The starting design was a 126-residue nanobody set against a DUF4286 domain-containing protein from Bacteroidales, at a site where helices run beside beta strands. Every structure and outcome described here was computed, and none was measured at the bench.

Target sequence: MHLINTSFHAAKPIADAIIGDVRTILMPLMTGSSLFTDIVMAEILVEVDPDCKSFTLQGKADDLNKAMEWFQHEGQEFFNGLHRRYGQNVVYFTTPMRII

Starting nanobody: EVQLQASGGGLVQAGGSLRLSCAASGRTEDTFSMAWFRQAPGKEREFVTAISTIGGRTSYTDSVKGRFTISRDNAKNTVYLEMNSLKPEDTAVYYCATAAGFGGPSGVPRAFVQYWGQGTQVTVSS

Here is the predicted structure of the unmutated complex.
Amino acid sequence: MHLINTSFHAAKPIADAIIGDVRTILMPLMTGSSLFTDIVMAEILVEVDPDCKSFTLQGKADDLNKAMEWFQHEGQEFFNGLHRRYGQNVVYFTTPMRII
Amino acid sequence: EVQLQASGGGLVQAGGSLRLSCAASGRTEDTFSMAWFRQAPGKEREFVTAISTIGGRTSYTDSVKGRFTISRDNAKNTVYLEMNSLKPEDTAVYYCATAAGFGGPSGVPRAFVQYWGQGTQVTVSS
Repeated sequence: MHLINTSFHAAKPIADAIIGDVRTILMPLMTGSSLFTDIVMAEILVEVDPDCKSFTLQGKADDLNKAMEWFQHEGQEFFNGLHRRYGQNVVYFTTPMRII
Repeated sequence: EVQLQASGGGLVQAGGSLRLSCAASGRTEDTFSMAWFRQAPGKEREFVTAISTIGGRTSYTDSVKGRFTISRDNAKNTVYLEMNSLKPEDTAVYYCATAAGFGGPSGVPRAFVQYWGQGTQVTVSS
């Protein structure tokens, strides 16, 4: 079993819009893929940059390769949209992990 | 352990082209992306581009987008950086790296870089 974690670091003025887009677009796409379970979004409480909000999106996956390919194809369309709209004001990084 | 050997650097005039390569050897099964960083004299090492090992997706820092192309030869465990329309500002030591994930144009966080190559010098004269 794997945990696929995506960290987001966004400028505060756009963070709530991005959280909304993750909730209404990305999370339903993940659910519809049948590749992920226990999908959760959480705010990172420690403030590294006072001008940014940081949050994560996590999903459990049995098949690591299919889950990572999904993030790089169907999920990539979502992330490309974020970069087109917000440029460098949003940073994201997807990290696969093994549940131990 | 992964060993990374970067090559292909050199001196080129502005507007010219170079092709860098980075061959990976050793245990590569835990590598999820390969990336290029660069470090100009007196500056911090900065992200240039990355390619994922699963699915082959690419990302580029904005300053090189449209001029640089990353590609990967899976059979050789080698990544290439085609650098076109080179500018004096591209002068740096270029490092290849492996990473534990993938992201967008803002790059790979330093904490997720697993291994670094030795680097290859690129010098662009005006």

Residues are numbered sequentially along each chain, without an antibody numbering scheme. In the binder's CDR1, Phe32 rested on the target's Leu64 and Pro96. In CDR2, Ser52, Ile54 and Arg57 gathered around the target's helical Gln72 and hydrogen bonded to it. CDR3 spanned both surfaces: Phe102 lay against target Met68, Phe71, Gln72 and Thr94, while binder residues Val108, Pro109 and Phe112 covered the target's Phe93 on the strand.

The first mutant combined F102N, P105Q and F112K, and was predicted to be severely damaging. These CDR3 positions had supplied the ring beside target Met68 and Phe71, a proline against target His83, and another ring over target Phe93 and Thr95. With all of them polar, the nanobody could not be placed reliably. Lost hydrophobic contact is a plausible cause, though no single substitution can be blamed.

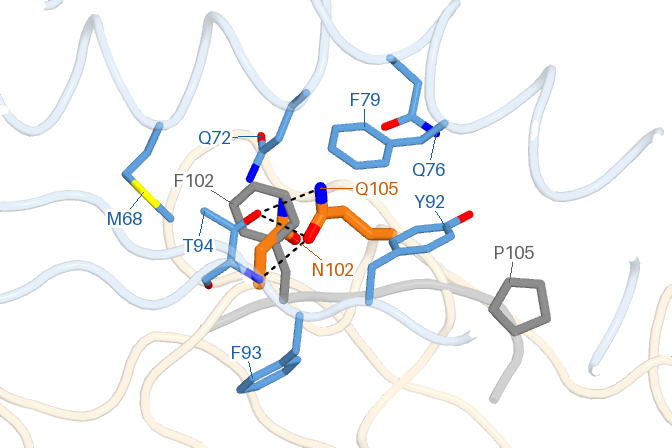
F102N and P105Q near target Met68, Gln72, Phe79 and Tyr92, with old side chains in gray, new ones in orange and target residues in blue. The close-ups each come from a single predicted structure, whose polar contacts are dashed; some don't hold up in repeat predictions, and the text doesn't count them.

Pairing G55S in CDR2 with S106L in CDR3 gave a mutant predicted to bind far more weakly than the start. Gly55 had only grazed the target's His73, and Ser106 had leaned on its Val91. Both substitutions added bulk, but there was no dependable pose to show what went amiss.

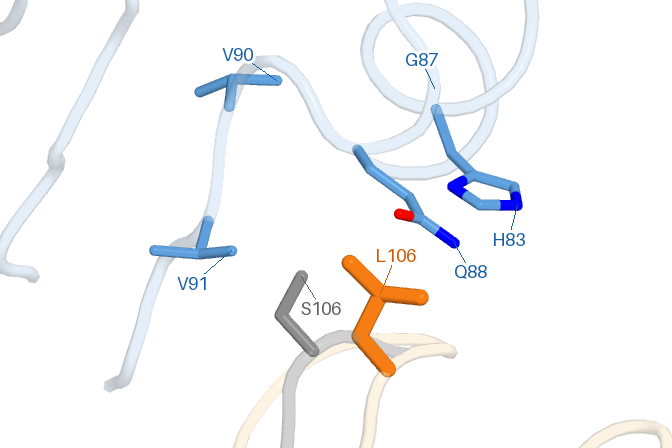
S106L beside target His83, Gln88 and Val91.

I54T, F102M and F112W together were predicted to be very damaging. Ile54, which had touched target Met68 and Glu69, became smaller and more polar. Phe102 traded its ring for a flexible chain, and Phe112 grew larger where it had met the target's strand. No convincing complex emerged, so the starting design remained the current lead.

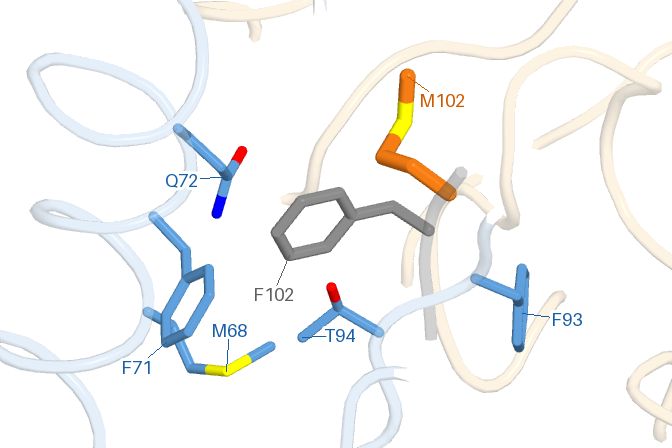
F102M laid onto the earlier design's pose, with target Met68, Phe71, Gln72 and Thr94.

A mutant carrying R57Q, F102I and F112R was predicted to bind much more tightly. Ile102 kept the backbone hydrogen bond to target Thr94 and still pressed on Met68 and Gln72, though no longer on Phe71. Arg112 stayed against target Phe93 and added a hydrogen bond to Ser7, as arginine's long stem and polar tip allow. Gln57 touched target Gln72 without the old bond to its backbone.

Elsewhere, the binder's Ile54 and Pro105 reached target Asn65 and Asn80 respectively, while some contacts disappeared, including the bond from framework Asp62 to target His83. The credit could not be divided among the substitutions, and all three passed into the current lead.

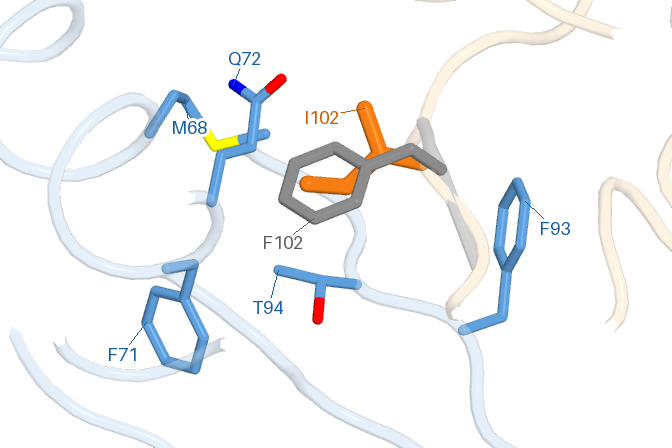
F102I among target Met68, Phe71, Gln72 and Thr94.

On this new background, G55S and S106L were predicted to be strongly damaging. Ser55 made a hydrogen bond to target Gln72, but the binder's Ile54 lost its own backbone bond to that residue, and Gln57 lost touch with it. Leu106 gave up serine's hydrogen bond to target His83 and lay against Gln88 instead. The new contacts apparently did not repay the losses.

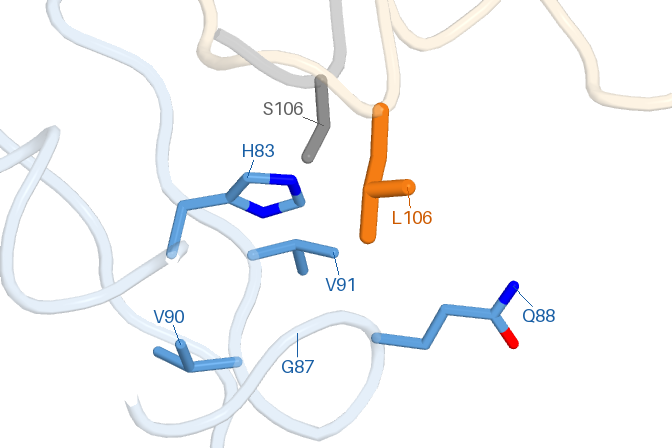
S106L with target His83, Gly87, Gln88 and Val91.

S52L with S106L was predicted to weaken binding greatly. In the current lead, these serines hydrogen bonded to target Gln72 and His83, respectively. A leucine side chain can make neither bond, which may have mattered in this setting, but the mutant's placement was too uncertain to tell.

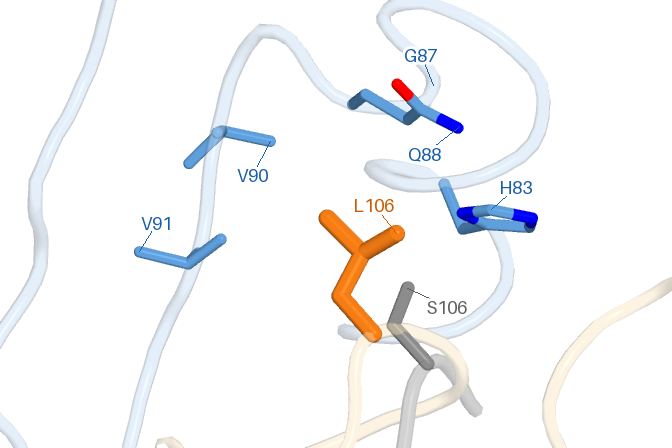
S106L near target His83, Gln88, Val90 and Val91.

The combination of I54V and R112H was predicted to be highly damaging. The shorter Val54 held its backbone bond to target Gln72 but touched Glu69 in place of Asn65 and Met68. His112 stayed on target Phe93 without arginine's bond to Ser7. Both side chains had lost reach, and this mutant alone could not say which loss mattered.

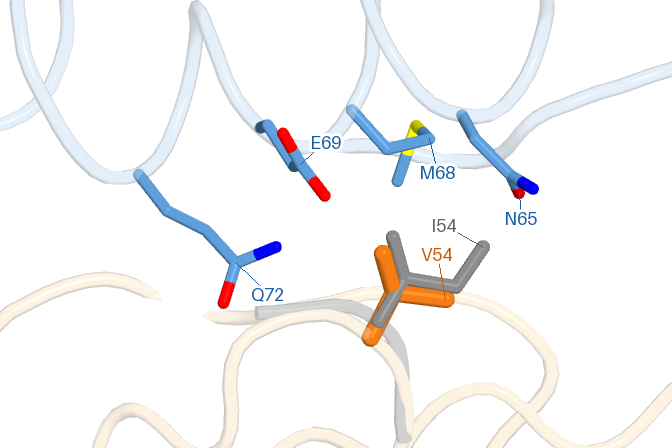
I54V beside target Asn65, Met68, Glu69 and Gln72.

Next came A100V and S106R, both in CDR3, and predicted binding was far weaker. Ala100 had sat at the fringe of target Phe93, Thr95 and Pro96, where a branched valine might have been crowded. Arginine put a long, charged chain in place of the serine bonded to target His83. With no trustworthy pose, either explanation remained a guess.

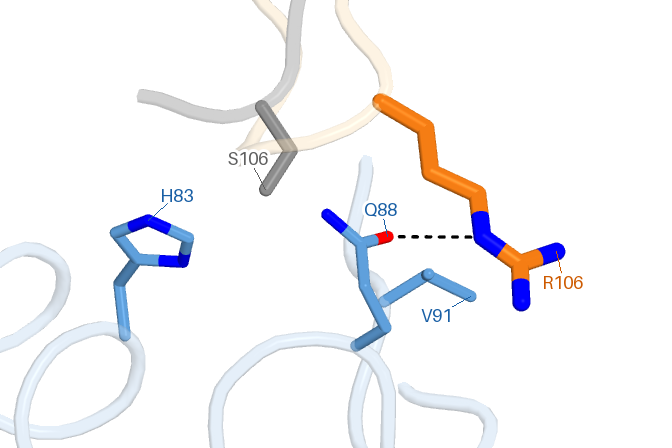
S106R with target His83, Gln88 and Val91.

G55S together with P105L was predicted to be advantageous. Where glycine had hardly met the helix, Ser55 lay against target Gln72 and hydrogen bonded to it. Leu105 kept proline's contacts with target Asn80 and His83 while leaving Phe79 and Tyr92. Other binder residues adjusted: Phe32 reached target Met68, Gln57 left target Gln72 and bonded to Asn80, and Ile54 exchanged its backbone bond to Gln72 for packing.

Both substitutions joined the current lead. Since G55S had fared badly alongside S106L, its partner evidently mattered.

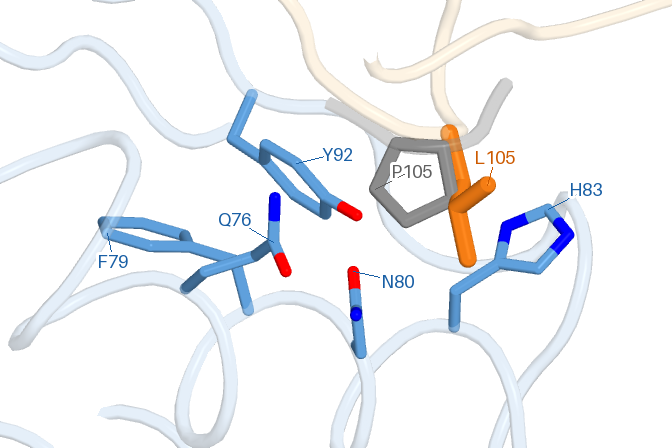
P105L among target Phe79, Asn80, His83 and Tyr92.

I54V on its own was predicted to be tolerated, with essentially no change. Valine kept the contacts with target Glu69 and Gln72 and dropped the one with Met68, which therefore seemed dispensable here. That cast suspicion on R112H in the earlier pair, although the background had since changed. The current lead kept Ile54.

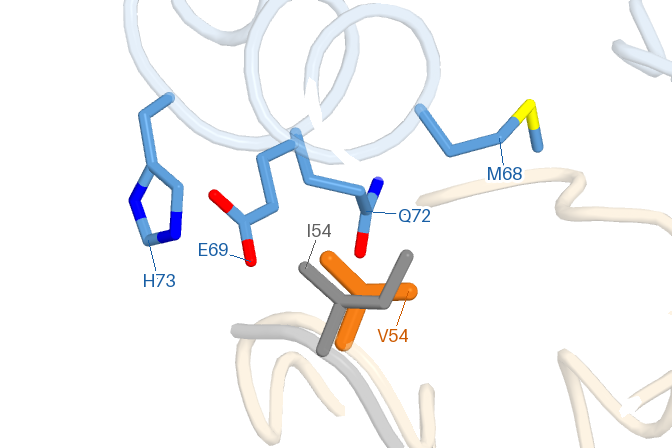
I54V next to target Met68, Glu69, Gln72 and His73.

The mutant with F32T, S55G and L105M was predicted to bind much more weakly. Phe32 had bridged target Leu64, Met68 and Pro96, whereas the small threonine merely brushed Pro96. Returning to Gly55 removed serine's bond to target Gln72. Met105 held on to target His83 and made a backbone bond to Tyr92, but left Asn80. Uncovering the hydrophobic patch beneath CDR1 probably contributed.

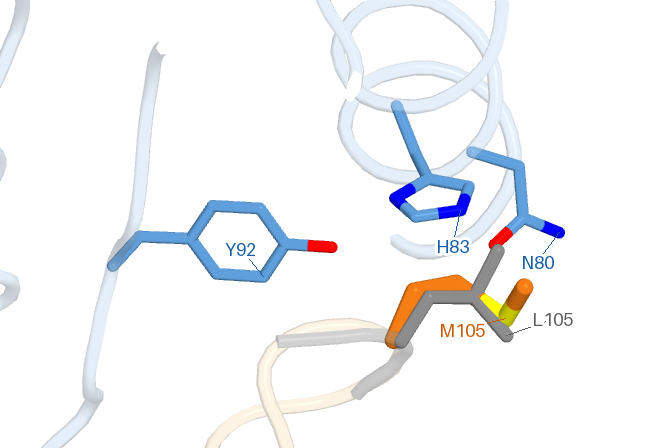
L105M with target Asn80, His83 and Tyr92.

The single substitution D30Y, in CDR1, was predicted to tighten binding. Asp30 had made no lasting contact, while Tyr30 lay on target Leu64 and hydrogen bonded to Arg98. Tyrosine seems well suited to such a mixed surface, offering a ring to the leucine and a polar group for bonding. Here the gain belonged to one substitution, which was carried forward.

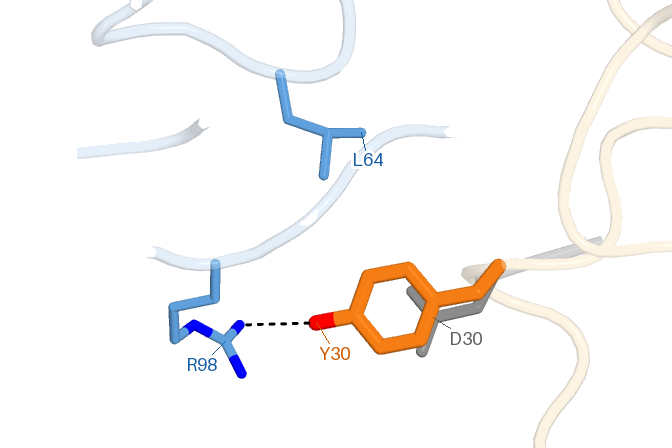
D30Y beside target Leu64 and Arg98.

Applied to this lead, S52L and S106L were predicted to be advantageous. Leu52 replaced a hydrogen bond to target Gln72 with packing along Gln72 and Gln76. Leu106 lost serine's bond to the backbone of target Tyr92 but kept touching Val91 and Tyr92, and added His83. Meanwhile, the backbones of binder Ile54 and Ser55 formed bonds to target Gln72.

The same pair had been very damaging before Tyr30, Ser55 and Leu105 arrived. Those changes may have seated the loops so that the leucines could fit. This mutant became the current lead.

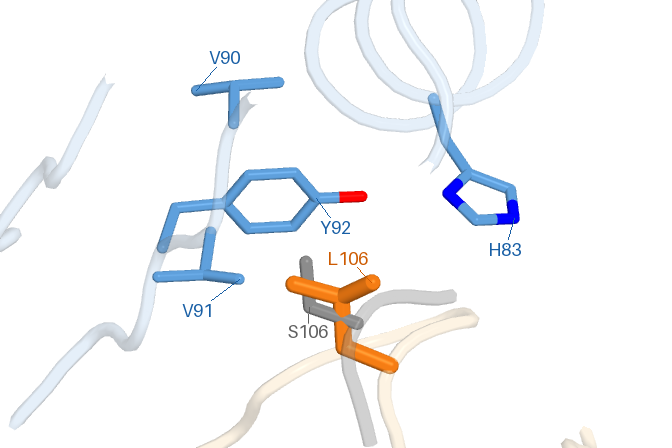
S106L among target His83, Val90, Val91 and Tyr92.

F32T combined with I102L was predicted to be severely damaging. Thr32 retained target Met68 but lost Leu64 and Pro96. Leu102 preserved all of isoleucine's contacts and also packed against target Thr94. Elsewhere, binder Ala100 came away from target Pro96, and Leu106 from target His83. The contacts pointed more toward the missing ring at position 32, without isolating it.

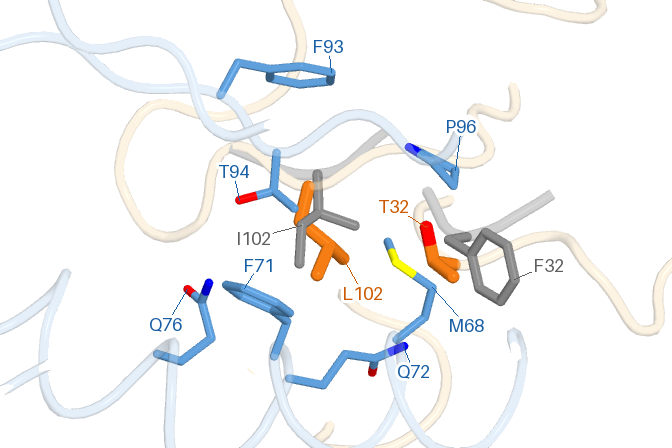
I102L and F32T with target Met68, Phe71, Gln72, Thr94 and Pro96.

With F32M and G104D, the nanobody was predicted to bind far more weakly. Met32 covered target Met68 and Pro96 and made a backbone bond to Gln72, but missed Leu64. In CDR3, Gly104 had skimmed target Gln76, whereas Asp104 put a charge against Tyr92. The binder's Gln57, Ala100 and Leu106 also lost contacts, suggesting a disturbance that spread beyond the substituted sites.

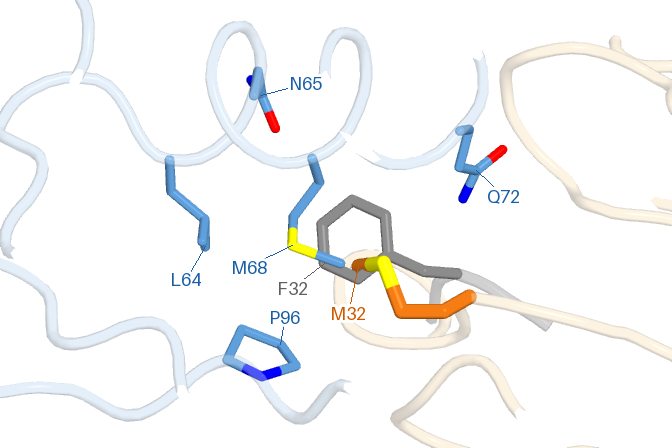
F32M near target Leu64, Met68, Gln72 and Pro96.

E29S, S55G and I102W were predicted to do heavy damage. Glu29 in CDR1 had scarcely reached target Asn65, but Ser55 had been closely engaged with target Gln72 and His73, and Ile102 had sat against target Met68, Phe71 and Gln72. Tryptophan may have been too large for that space, though no reliable pose was available to confirm it.

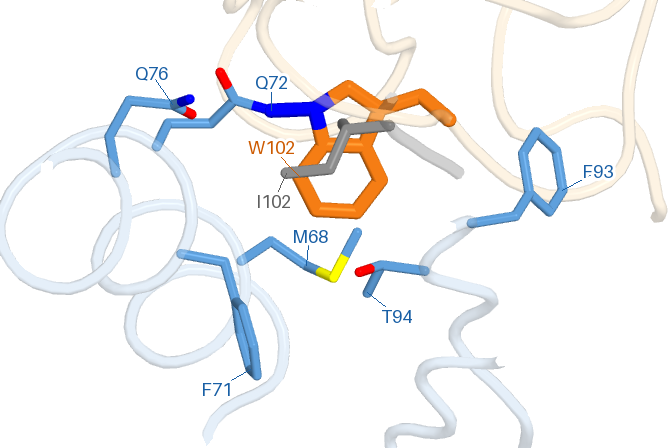
I102W among target Met68, Phe71, Gln72 and Thr94.

The set S55Y, G104P and G107N was predicted to weaken binding sharply, and it left the nanobody without a settled position. Tyrosine placed a large ring where serine had fitted against target Gln72 and His73. The two CDR3 glycines had only glanced off target Gln76 and Phe93, but glycine permits backbone shapes that other residues, especially proline, resist. The loop may have needed that freedom.

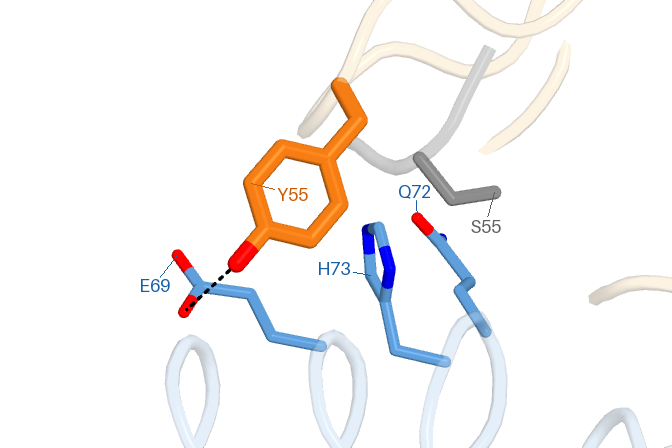
S55Y beside target Glu69, Gln72 and His73.

A mutant bearing F32Q, L52N and T53L was predicted to be very damaging. Of its former target partners, position 32 kept only Pro96, and position 52 only Gln72. In CDR2, Leu53 found no stable contact where threonine had grazed target Gln72, and the neighboring Ile54 and Ser55 lost hydrogen bonds to that glutamine. The polar replacements apparently gave up packing that the added leucine did not restore.

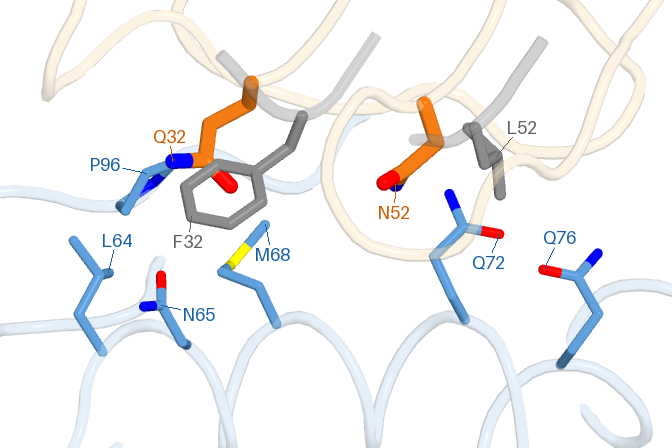
F32Q and L52N with target Leu64, Met68, Gln72, Gln76 and Pro96.

G104S and R112F yielded a mutant predicted to bind much more weakly. Ser104 gained contact with target Val91 and Tyr92, including a backbone bond to the latter, and Phe112 lay on target Phe93 as arginine had. These local contacts did not explain the result. A shift along the helix might, since binder Leu52 and Gln57 lost interactions with target Gln76, and Leu105 left target Asn80.

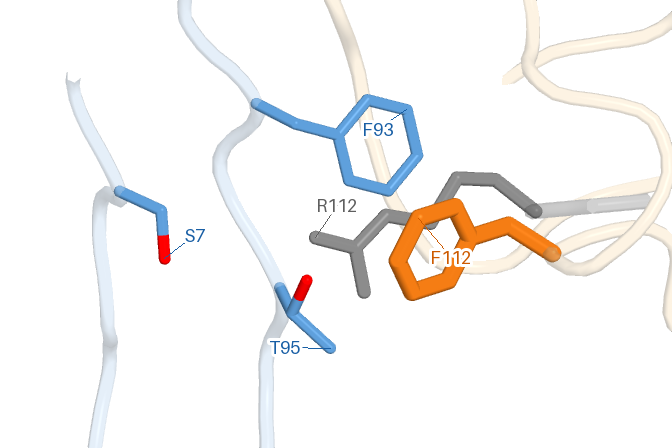
R112F near target Ser7, Phe93 and Thr95.

The best design overall was therefore the lead that gained Leu52 and Leu106. It carried D30Y, S52L, G55S, R57Q, F102I, P105L, S106L and F112R, had a confidently modelled interface, and was predicted to bind far more tightly than the start.

Final nanobody: EVQLQASGGGLVQAGGSLRLSCAASGRTEYTFSMAWFRQAPGKEREFVTAILTISGQTSYTDSVKGRFTISRDNAKNTVYLEMNSLKPEDTAVYYCATAAGIGGLLGVPRARVQYWGQGTQVTVSS

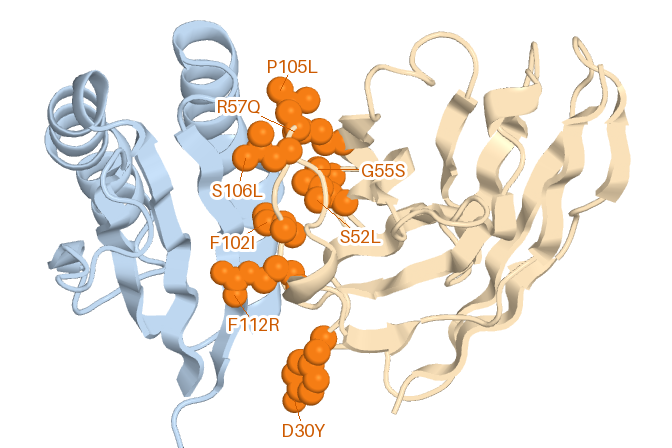
The whole final complex, with the target in pale blue, the binder in pale orange and side chains that differ from the start as orange spheres.

The predictions favored a binder that covered this target's helices and strand together. In CDR1 that meant aromatic side chains, with Tyr30 on target Leu64 and Arg98, and Phe32 across target Leu64, Met68 and Pro96. CDR2 did best wrapped around target Gln72, with leucine at 52, isoleucine or valine at 54 and a small serine at 55, while Gln57 bonded to target Gln76 and Asn80. In CDR3, the favored arrangement had a medium-sized hydrophobic Ile102 with its backbone paired to target Thr94, leucines at 105 and 106 around target His83, and Pro109 and Arg112 over target Phe93.

The predictions disfavored every mutant that replaced the binder's Phe32, Gly104 or Arg112, or put asparagine or tryptophan at 102, although each of those changes came with others. They also argued against judging a substitution in only one setting: the leucines at 52 and 106 were predicted to help only after other parts of the interface had changed.